Client: An arginine on a target loop sits amid my nanobody's aromatic, aliphatic and acidic side chains. The target is the Arabidopsis thaliana F-box protein At1g48060.

Target sequence: MKPQEEEEKNENMARKRSKSSSSLSIPLDIATDIFLRLPAKSVVRFSCVAKHWSSITTAPYFTNSFETRPNLLFFFKEADRFFVVTVPKPNRRPNESVSHTSSQILDSYQTPYPKHSCFTIKTESVHGLICFQRGTKPIVWNPTMRKFKPLRKPDKSWESLTVFLGYDPLERTHKVVAMPCDKASDECRILTLGSADQESWRTVKTNYKHHPSRGNRKNNYGPCRCINGVLYYLAEIDRHRLIGKFAFLGHSNVKNSLPMWVLEGEKKGEWSTYNFLPLSHYDRRLEFHFKLIGITNDGELIYVPNTVFKTFEVIYIDPIRKTFSLVKYEGVADKGFRQRNGLGEDKPLRGIQYSPNHVETLLSL

Starting nanobody: DVQLVESGGGLVQPGGSLRLSCVASGFTFDSQWMGWVRQAPGKGLEWVSDISYRGEKGYADSVKGRFAISRDNAKNTLYLQMNRLKPEDTAVYYCAASIEITMEGEWTFDYAGQGTQVTVSS

Backbone model:
Amino acid sequence: MKPQEEEEKNENMARKRSKSSSSLSIPLDIATDIFLRLPAKSVVRFSCVAKHWSSITTAPYFTNSFETRPNLLFFFKEADRFFVVTVPKPNRRPNESVSHTSSQILDSYQTPYPKHSCFTIKTESVHGLICFQRGTKPIVWNPTMRKFKPLRKPDKSWESLTVFLGYDPLERTHKVVAMPCDKASDECRILTLGSADQESWRTVKTNYKHHPSRGNRKNNYGPCRCINGVLYYLAEIDRHRLIGKFAFLGHSNVKNSLPMWVLEGEKKGEWSTYNFLPLSHYDRRLEFHFKLIGITNDGELIYVPNTVFKTFEVIYIDPIRKTFSLVKYEGVADKGFRQRNGLGEDKPLRGIQYSPNHVETLLSL
Amino acid sequence: DVQLVESGGGLVQPGGSLRLSCVASGFTFDSQWMGWVRQAPGKGLEWVSDISYRGEKGYADSVKGRFAISRDNAKNTLYLQMNRLKPEDTAVYYCAASIEITMEGEWTFDYAGQGTQVTVSS
């Protein structure tokens, strides 16, 4: 297992450090490189052992550089508990058009649900953070560090809004963007997380009055992506143009196909439409039990179950290679998981929220 | 044109039994998760039971051991056998497809019927 293998490698490095010299220490740059390759839970564990390890892992350079491979995060609420699970994305594997495999979960935990929380929507995972809305109040979540941070309301006068989460790679900061969603506006509010101004909202004027489009379809609710510091979202302005650069609707009135719009390049500013086979093409029984939630960074379509009884399966489809991969993840929804977490076997797990392309981040909220 | 038509409701005394039926049309029944929700007078919707396309069954704690869900894919029909009925089971029972719950705790469906009344009183 990678975490145990990495931990053993670090133990060997520590043993080498204690060898023949009276001032033995691992050089800082080597120690930093080793820690940057560890799972987040191992980094936290080592930071509790020694002060100099903690100084490395809490330094801004380290926290800004630490990032794991993208995985699939999902979570659900049961009673007053918030259950969080991460599963690995499968390696590029099928040299066949159809495959069925098994894999293990990466991590799971439960945490108290934030008091007085009634989350309505969430953003995609952006550089390891997710933002929820409680009415007009945004709440930022770092699943890796298991922390929630409520933010001030963007504007007292707004009765409804949509929140977006972005990451600026030049500043290495997250930005929360809020826009009113009932009427077109040429204003939005932006808050930079971790700023010296104690996270104040600032007003930014846009060149056009618009409002975000609201998704209300089961498979695609309010699509938004942050790519290389650019926030892409669906919007409505003056009837003709969507301010969308990478929109994935996932719905079509034409049976047997699903449209996808792809930006052909920044300089061209043109969109191509691609049609790919719906899930029913591969197995007609699956279309009502799985929903499309997004695309991996490698371009695979991800379908997840609506309701989970005893098995948790995820479908990955490569629309280019036309491959179908079903992965059964062990260690979730089974008897052992349910017993450890006080969950009954007679009720399906429901209300599961998914975040593809999630990375672990040590950013302190 | 999707239709879900429930039948089999009625008045029954405590301890009695009823069998609800739901005939489906306009969609591929054997591929669908099907189930029952109910609404007691003056109350919100309550999930009762569902059955997956694979035959996996789930029950609410309030009905477990007393109710049995089943389906007949050849007849496009969903059933709910209700035994040892209690006054608390009085409700309108709805046949539904693809029962889900939102983060706000609200029940949603792809399709639902008009409901059938079940009244349990002495």
């Amino acid at each position: 297992m990678k975490p145990q293998e990495e931990e053993e490698k670090n133990e060997n490095m520590a043993r080498k450090r204690s060898k023949s010299s009276s001032s033995l220490s691992i050089p800082l740059d080597i120690a930093t490189d080793i820690f940057l390759r560890l799972p987040a839970k191992s980094v936290v564990r080592f930071s509790c052992v020694a002060k100099h390890w903690s100084s490395i892992t809490t330094a801004p350079y380290f926290t800004n550089s630490f990032e794991t491979r993208p995985n699939l995060l999902f979570f659900f609420k049961e009673a007053d508990r918030f259950f969080v699970v991460t599963v690995p994305k499968p390696n590029r594997r099928p040299n066949e058009s159809v495959s069925h495999t098994s894999s293990q979960i990466l991590d799971s935990y439960q945490t108290p649900y934030p008091k007085h929380s009634c989350f309505t929507i969430k953003t995609e995972s952006v550089h390891g953070l997710i933002c929820f809305q409680r009415g007009t109040k945004p709440i930022v979540w770092n699943p890796t560090m298991r922390k929630f941070k409520p933010l001030r309301k963007p504007d007292k006068s707004w009765e409804s809004l949509t929140v977006f989460l972005g990451y600026d790679p030049l500043e290495r900061t997250h930005k929360v963007v809020a826009m009113p969603c009932d009427k077109a506006s040429d204003e939005c509010r932006i808050l930079t997380l971790g700023s010296a101004d104690q996270e104040s909202w600032r007003t930014v004027k846009t060149n056009y009055k618009h409002h975000p489009s609201r998704g209300n379809r089961k498979n695609n609710y309010g699509p938004c992506r942050c790519i290389n510091g650019v926030l892409y979202y669906l919007a409505e302005i003056d009837r003709h143009r969507l301010i969308g650069k990478f929109a994935f609707l996932g719905h079509s009135n034409v049976k047997n196909s699903l449209p996808m719009w792809v930006l052909e390049g920044e300089k061209k500013g043109e969109w191509s439409t691609y049609n790919f086979l719906p899930l029913s093409h591969y197995d007609r029984r699956l279309e009502f039990h799985f929903k499309l939630i997004g695309i991996t960074n490698d371009g695979e379509l991800i379908y997840v179950p609506n309701t989970v009884f005893k098995t948790f399966e995820v479908i990955y489809i490569d629309p280019i290679r036309k491959t179908f991969s079903l992965v059964k993840y062990e260690g979730v929804a089974d008897k052992g998981f349910r017993q450890r977490n006080g969950l009954g076997e007679d009720k399906p797990l429901r209300g599961i929220q998914y975040s593809p392309n999630h990375v672990e981040t040590l950013l302190s909220l | 044109d999707v239709q879900l038509v429930e039948s089999g409701g009625g008045l029954v005394q405590p301890g009695g039994s009823l069998r609800l039926s739901c005939v489906a049309s306009g969609f591929t029944f054997d591929s669908q998760w099907m189930g029952w929700v109910r609404q007691a007078p003056g109350k919100g919707l309550e999930w009762v039971s569902d059955i997956s396309y694979r035959g996996e069954k789930g029950y609410a704690d309030s009905v477990k051991g007393r109710f049995a869900i089943s389906r007949d894919n050849a007849k496009n029909t969903l059933y709910l056998q209700m035994n040892r009925l209690k006054p608390e089971d009085t409700a309108v029972y709805y046949c539904a497809a693809s029962i889900e719950i939102t983060m706000e705790g609200e029940w949603t469906f792809d399709y639902a019927g008009q409901g059938t009344q079940v009244t349990v009183s002495s």

Consultant: That is target R350, which forms a salt bridge with binder D50. The site also includes a helical stretch bearing F288 and H289, and a loop bearing F309. Numbering is sequential along each chain, with no antibody scheme. Every structure and effect on binding here comes from computation rather than measurement.

Client: What does E56W do?

Consultant: Binder E56 rests against target F309. With tryptophan, predicted binding is greatly reduced. The model finds no reliable placement for the nanobody, perhaps because the bulky ring does not fit there.

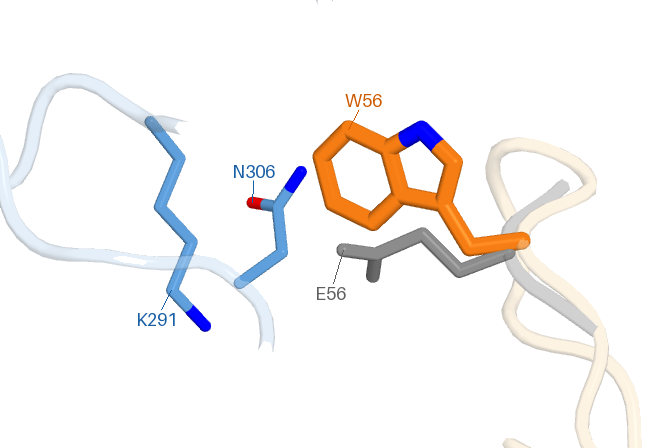
E56W with target K291 and N306; close-ups show the old side chain in gray, the new one in orange and target residues in blue. Throughout, dashed lines are the polar contacts of just the one model drawn; only those that persist from model to model count as bonds in the text.

Client: And E56I at the same position?

Consultant: This replaces the same contact with target F309, and it too severely underperforms the start in silico. No dependable pose emerges. Since two quite different hydrophobic residues fail, glutamate's charge or flexibility may matter more than size alone.

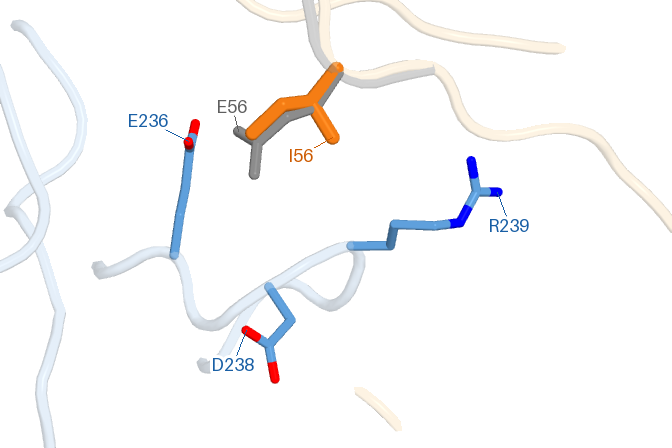
E56I with target E236, D238 and R239.

Client: What about S98M?

Consultant: Binder S98 only grazes target F288. The methionine design is far less likely to bind, by the model. Its docking is uncertain, so the contacts offer no explanation.

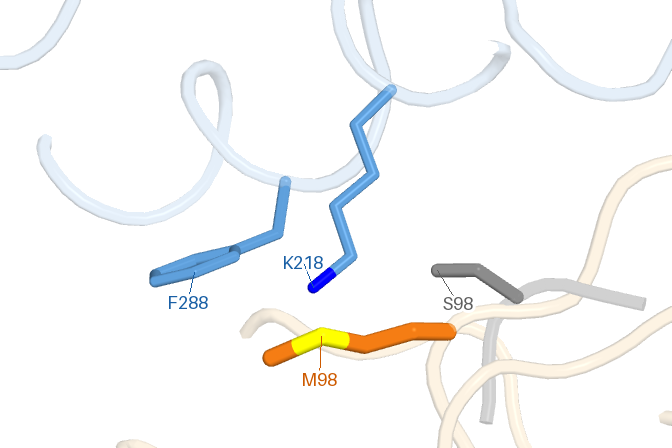
S98M with target K218 and F288.

Client: How does S98Q compare?

Consultant: Starting from the same faint contact with target F288, predicted binding is improved, and this becomes the best design so far. Glutamine also just brushes F288, so that contact does not explain the gain. Being similar in length to methionine, it may owe its advantage to its polar amide.

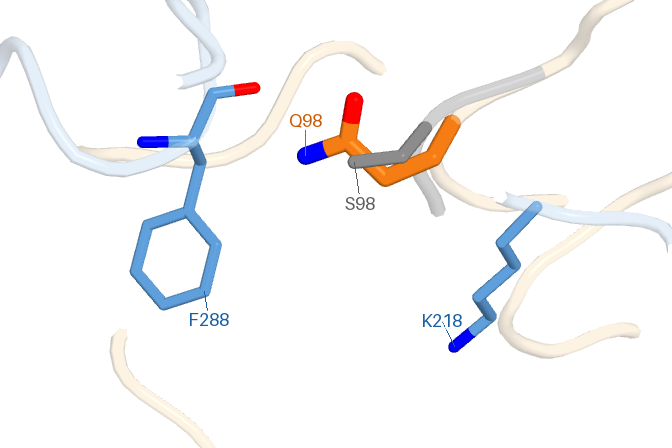
S98Q with target K218 and F288.

Client: With Q98 kept, what does S31G do?

Consultant: Binder S31 hydrogen-bonds to target R284, lies against F288 and makes a backbone hydrogen bond with H289. Glycine is predicted to destabilize the complex severely. No convincing pose remains, plausibly because the hydroxyl is gone and the binder loop is more flexible.

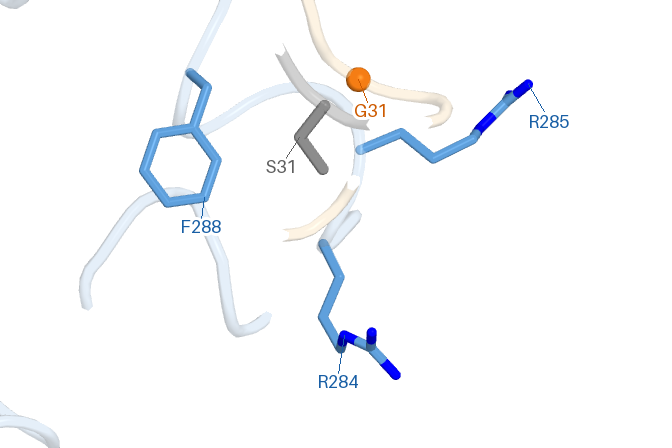
S31G with target R284, R285 and F288.

Client: What happens with K57L?

Consultant: Binder K57 hardly reaches target F309. Predicted binding is essentially unchanged, so lysine stays. Leucine skims target F309 and D346. Elsewhere, binder E100 trades its contact with target N306 for a salt bridge to R217, among other shifts. Position 57 seems peripheral.

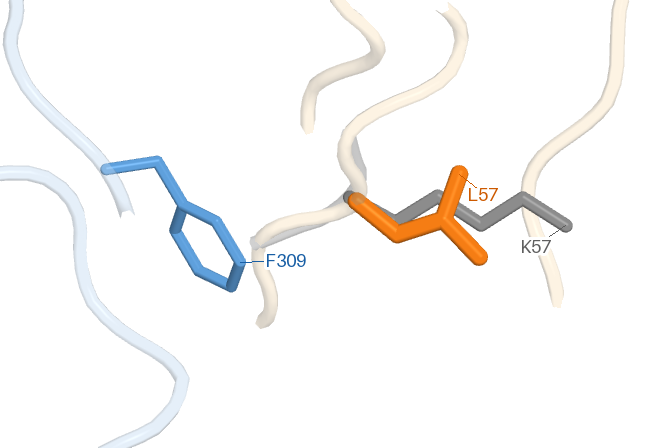
K57L with target F309.

Client: And R54Y?

Consultant: Binder R54 forms a salt bridge with target E313. The modelled interaction gets much weaker with tyrosine. The nanobody has no settled position, probably because a neutral ring cannot replace the positive charge facing that glutamate.

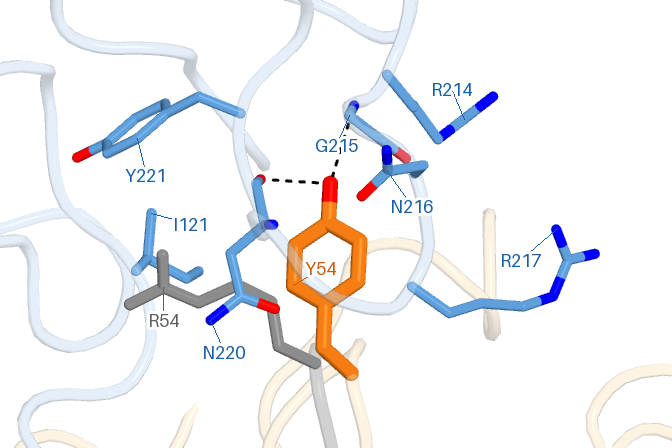
R54Y with target I121, R214, R217 and Y221.

Client: How does W33L fare?

Consultant: Binder W33 lies against target H289, T307 and F309. The leucine design outperforms it in silico and becomes the best design so far. L33 keeps the F309 contact, and binder D50 now meets that ring too. A smaller hydrophobic side chain may let this target loop settle more comfortably, even though some contacts disappear.

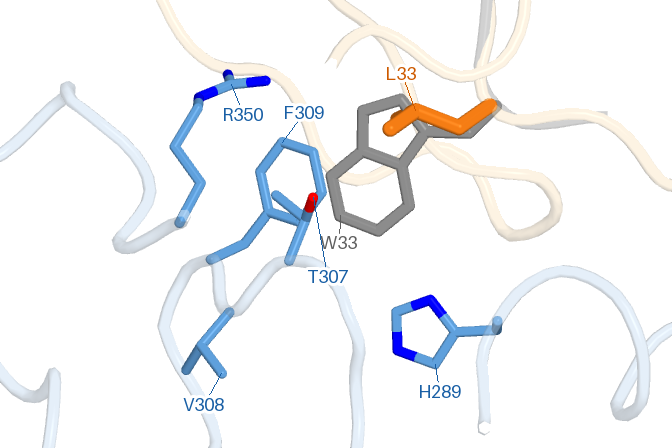
W33L with target H289, T307, F309 and R350.

Client: What if Q32F and I99E are added together?

Consultant: Binder Q32 leans on target F288, while I99 makes a backbone hydrogen bond with target R350. The pair sharply reduces predicted binding. There is no trustworthy pose, and neither substitution can be blamed alone. Adding an acid near an arginine evidently does not guarantee a gain.

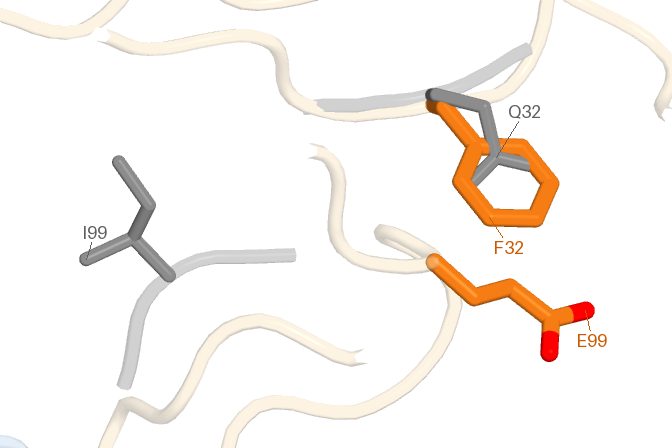
Q32F and I99E, with no target residue near enough to draw.

Client: What about Q32W with T102Q?

Consultant: Binder Q32 again starts against target F288, and T102 has no consistent partner. This design is less likely to bind, by the model. W32 still meets F288, while Q102 only brushes target T120, K218 and G351. New salt bridges appear elsewhere, but binder I99 loses its backbone hydrogen bond to target R350. That loss may contribute, though either substitution could be responsible.

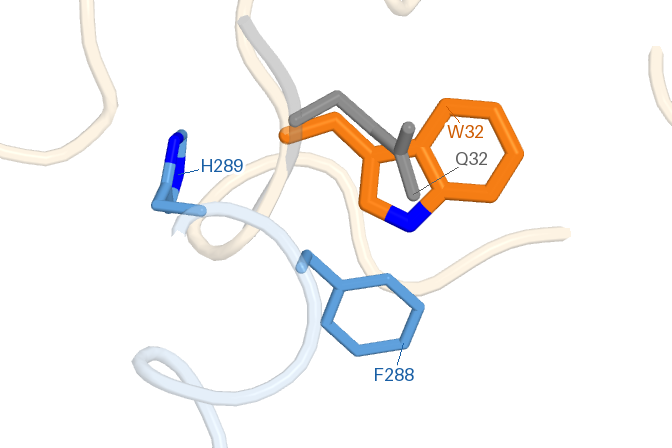
Q32W with target F288 and H289.

Client: And Q32Y with M103W?

Consultant: Binder Q32 contacts target F288, and binder M103 sits against target F119 and Q353. The modelled interaction gets stronger, making this the best design so far.

Y32 retains the F288 contact. W103 nestles against target F75, F76, K77, F82 and Q353, makes a backbone hydrogen bond with K77, and hydrogen-bonds to the backbone of F119. Tryptophan offers a broad face for aromatic neighbours and a ring NH that can donate a hydrogen bond. That is a plausible source of the gain, but the two substitutions are not separated, and both carry forward.

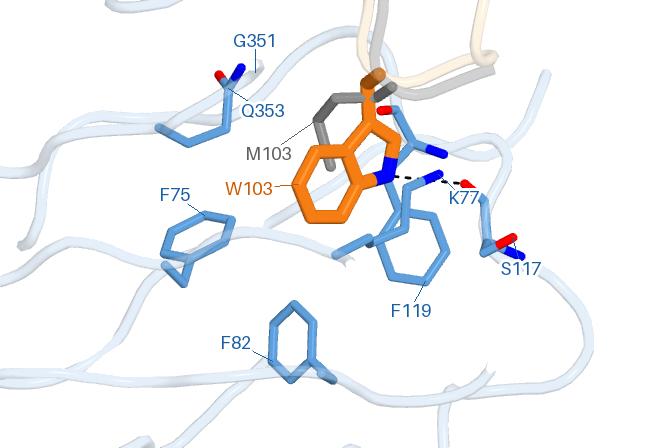
M103W with target F75, K77, F82, F119 and Q353.

Client: From there, what do S31W and Y32L do?

Consultant: Binder S31 hydrogen-bonds to target R284 and touches R285 and F288; binder Y32 also touches F288. Predicted binding is about unchanged, and neither substitution is kept.

W31 lies along R284, R285 and F288, with a backbone hydrogen bond to target H289, and L32 still meets F288. Binder D30 loses its salt bridge to R284, while binder K64 gains one to target E345. These and other shifts may cancel. Given the glycine result, position 31 may need a side chain against the helix, though not necessarily a hydroxyl.

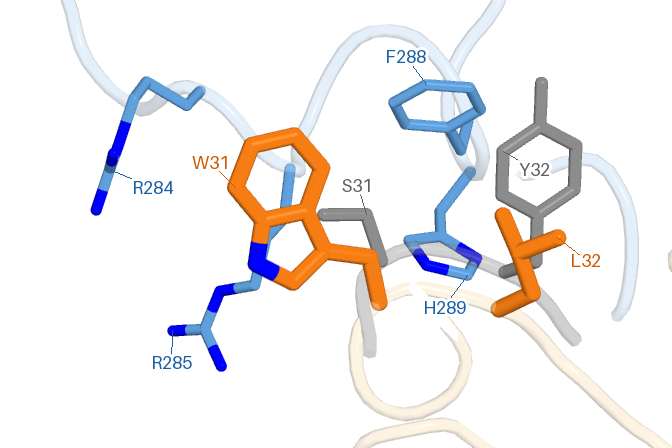
S31W and Y32L with target R284, R285, F288 and H289.

Client: What is the effect of Y53T?

Consultant: Binder Y53 rests on target R285 and H289. Threonine is predicted to destabilize the complex greatly. The model cannot place this design with confidence, and the likely reason is that a short side chain cannot cover the helix as the ring does.

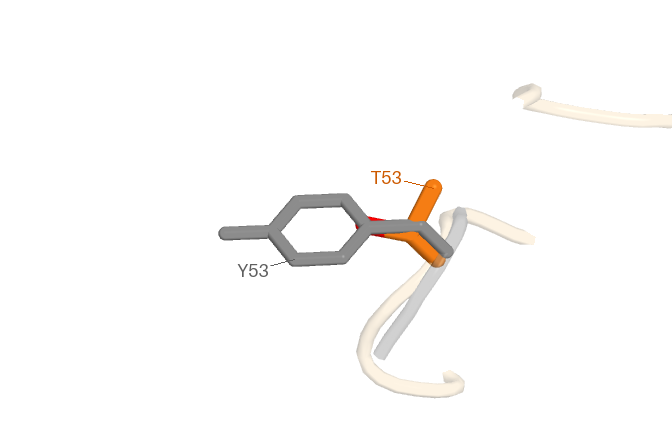
Y53T, with no target residue near enough to draw.

Client: How about G58F with Q98F?

Consultant: Binder G58 lightly touches target F309, D346 and P348. In the best design so far, binder Q98 now presses against target F288 and hydrogen-bonds to its backbone. The double substitution underperforms badly in silico, leaving no reliable pose. A ring at 58 might crowd the target loops, and one at 98 cannot make the amide's hydrogen bond. Either or both could matter.

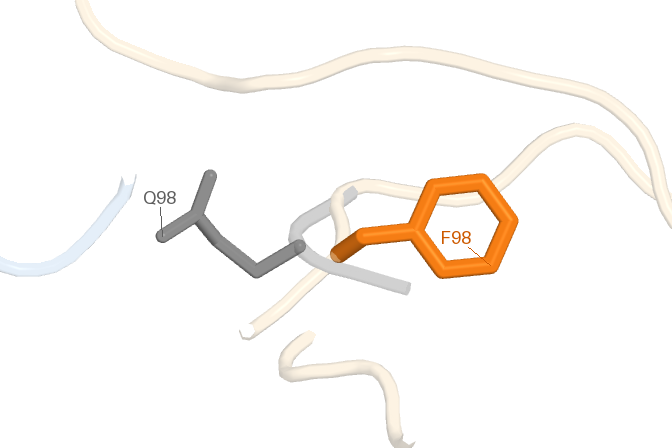
Q98F, with no target residue near enough to draw.

Client: Which design comes out best overall?

Consultant: The one carrying Q32Y, W33L, S98Q and M103W. Its predicted binding is greatly improved over the start, and its interface is modelled with confidence.

Final sequence: DVQLVESGGGLVQPGGSLRLSCVASGFTFDSYLMGWVRQAPGKGLEWVSDISYRGEKGYADSVKGRFAISRDNAKNTLYLQMNRLKPEDTAVYYCAAQIEITWEGEWTFDYAGQGTQVTVSS

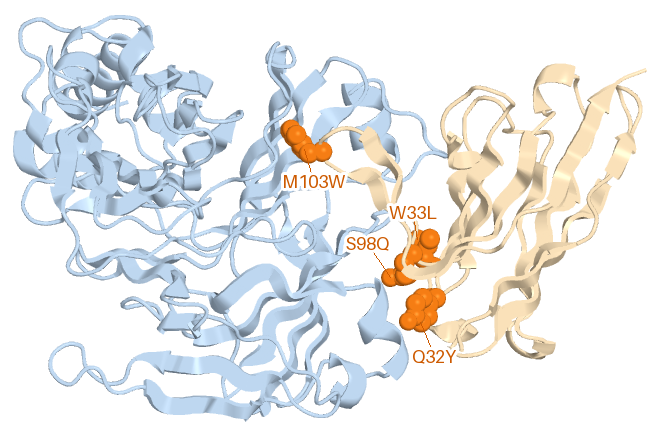
The whole final complex, with the target pale blue, the binder pale orange and the side chains that differ from the start as orange spheres.

Client: So what does this target want from a binder?

Consultant: The predictions favor matched charges around snug packing. Binder D30, D50, R54 and K64 pair with target R284, R350, E313 and D346, respectively, although only R54 is probed by substitution. Binder W47, I101 and W107 surround R350, and I99 adds a backbone hydrogen bond.

At the target helix, they favor tyrosine at binder position 53, polar glutamine at 98 and side chains at 31 and 32 that reach F288. Against target F309, they prefer leucine to tryptophan at 33 and keep glutamate at 56. Tryptophan at 103, introduced alongside tyrosine at 32, suits the target's phenylalanine-rich patch.

They argue against hydrophobic replacements at 56 or 98, glycine at 31, and giving up the charge at 54 or the ring at 53. Bulk at 58 and an acid at 99 are also suspect, though each is seen only in a pair.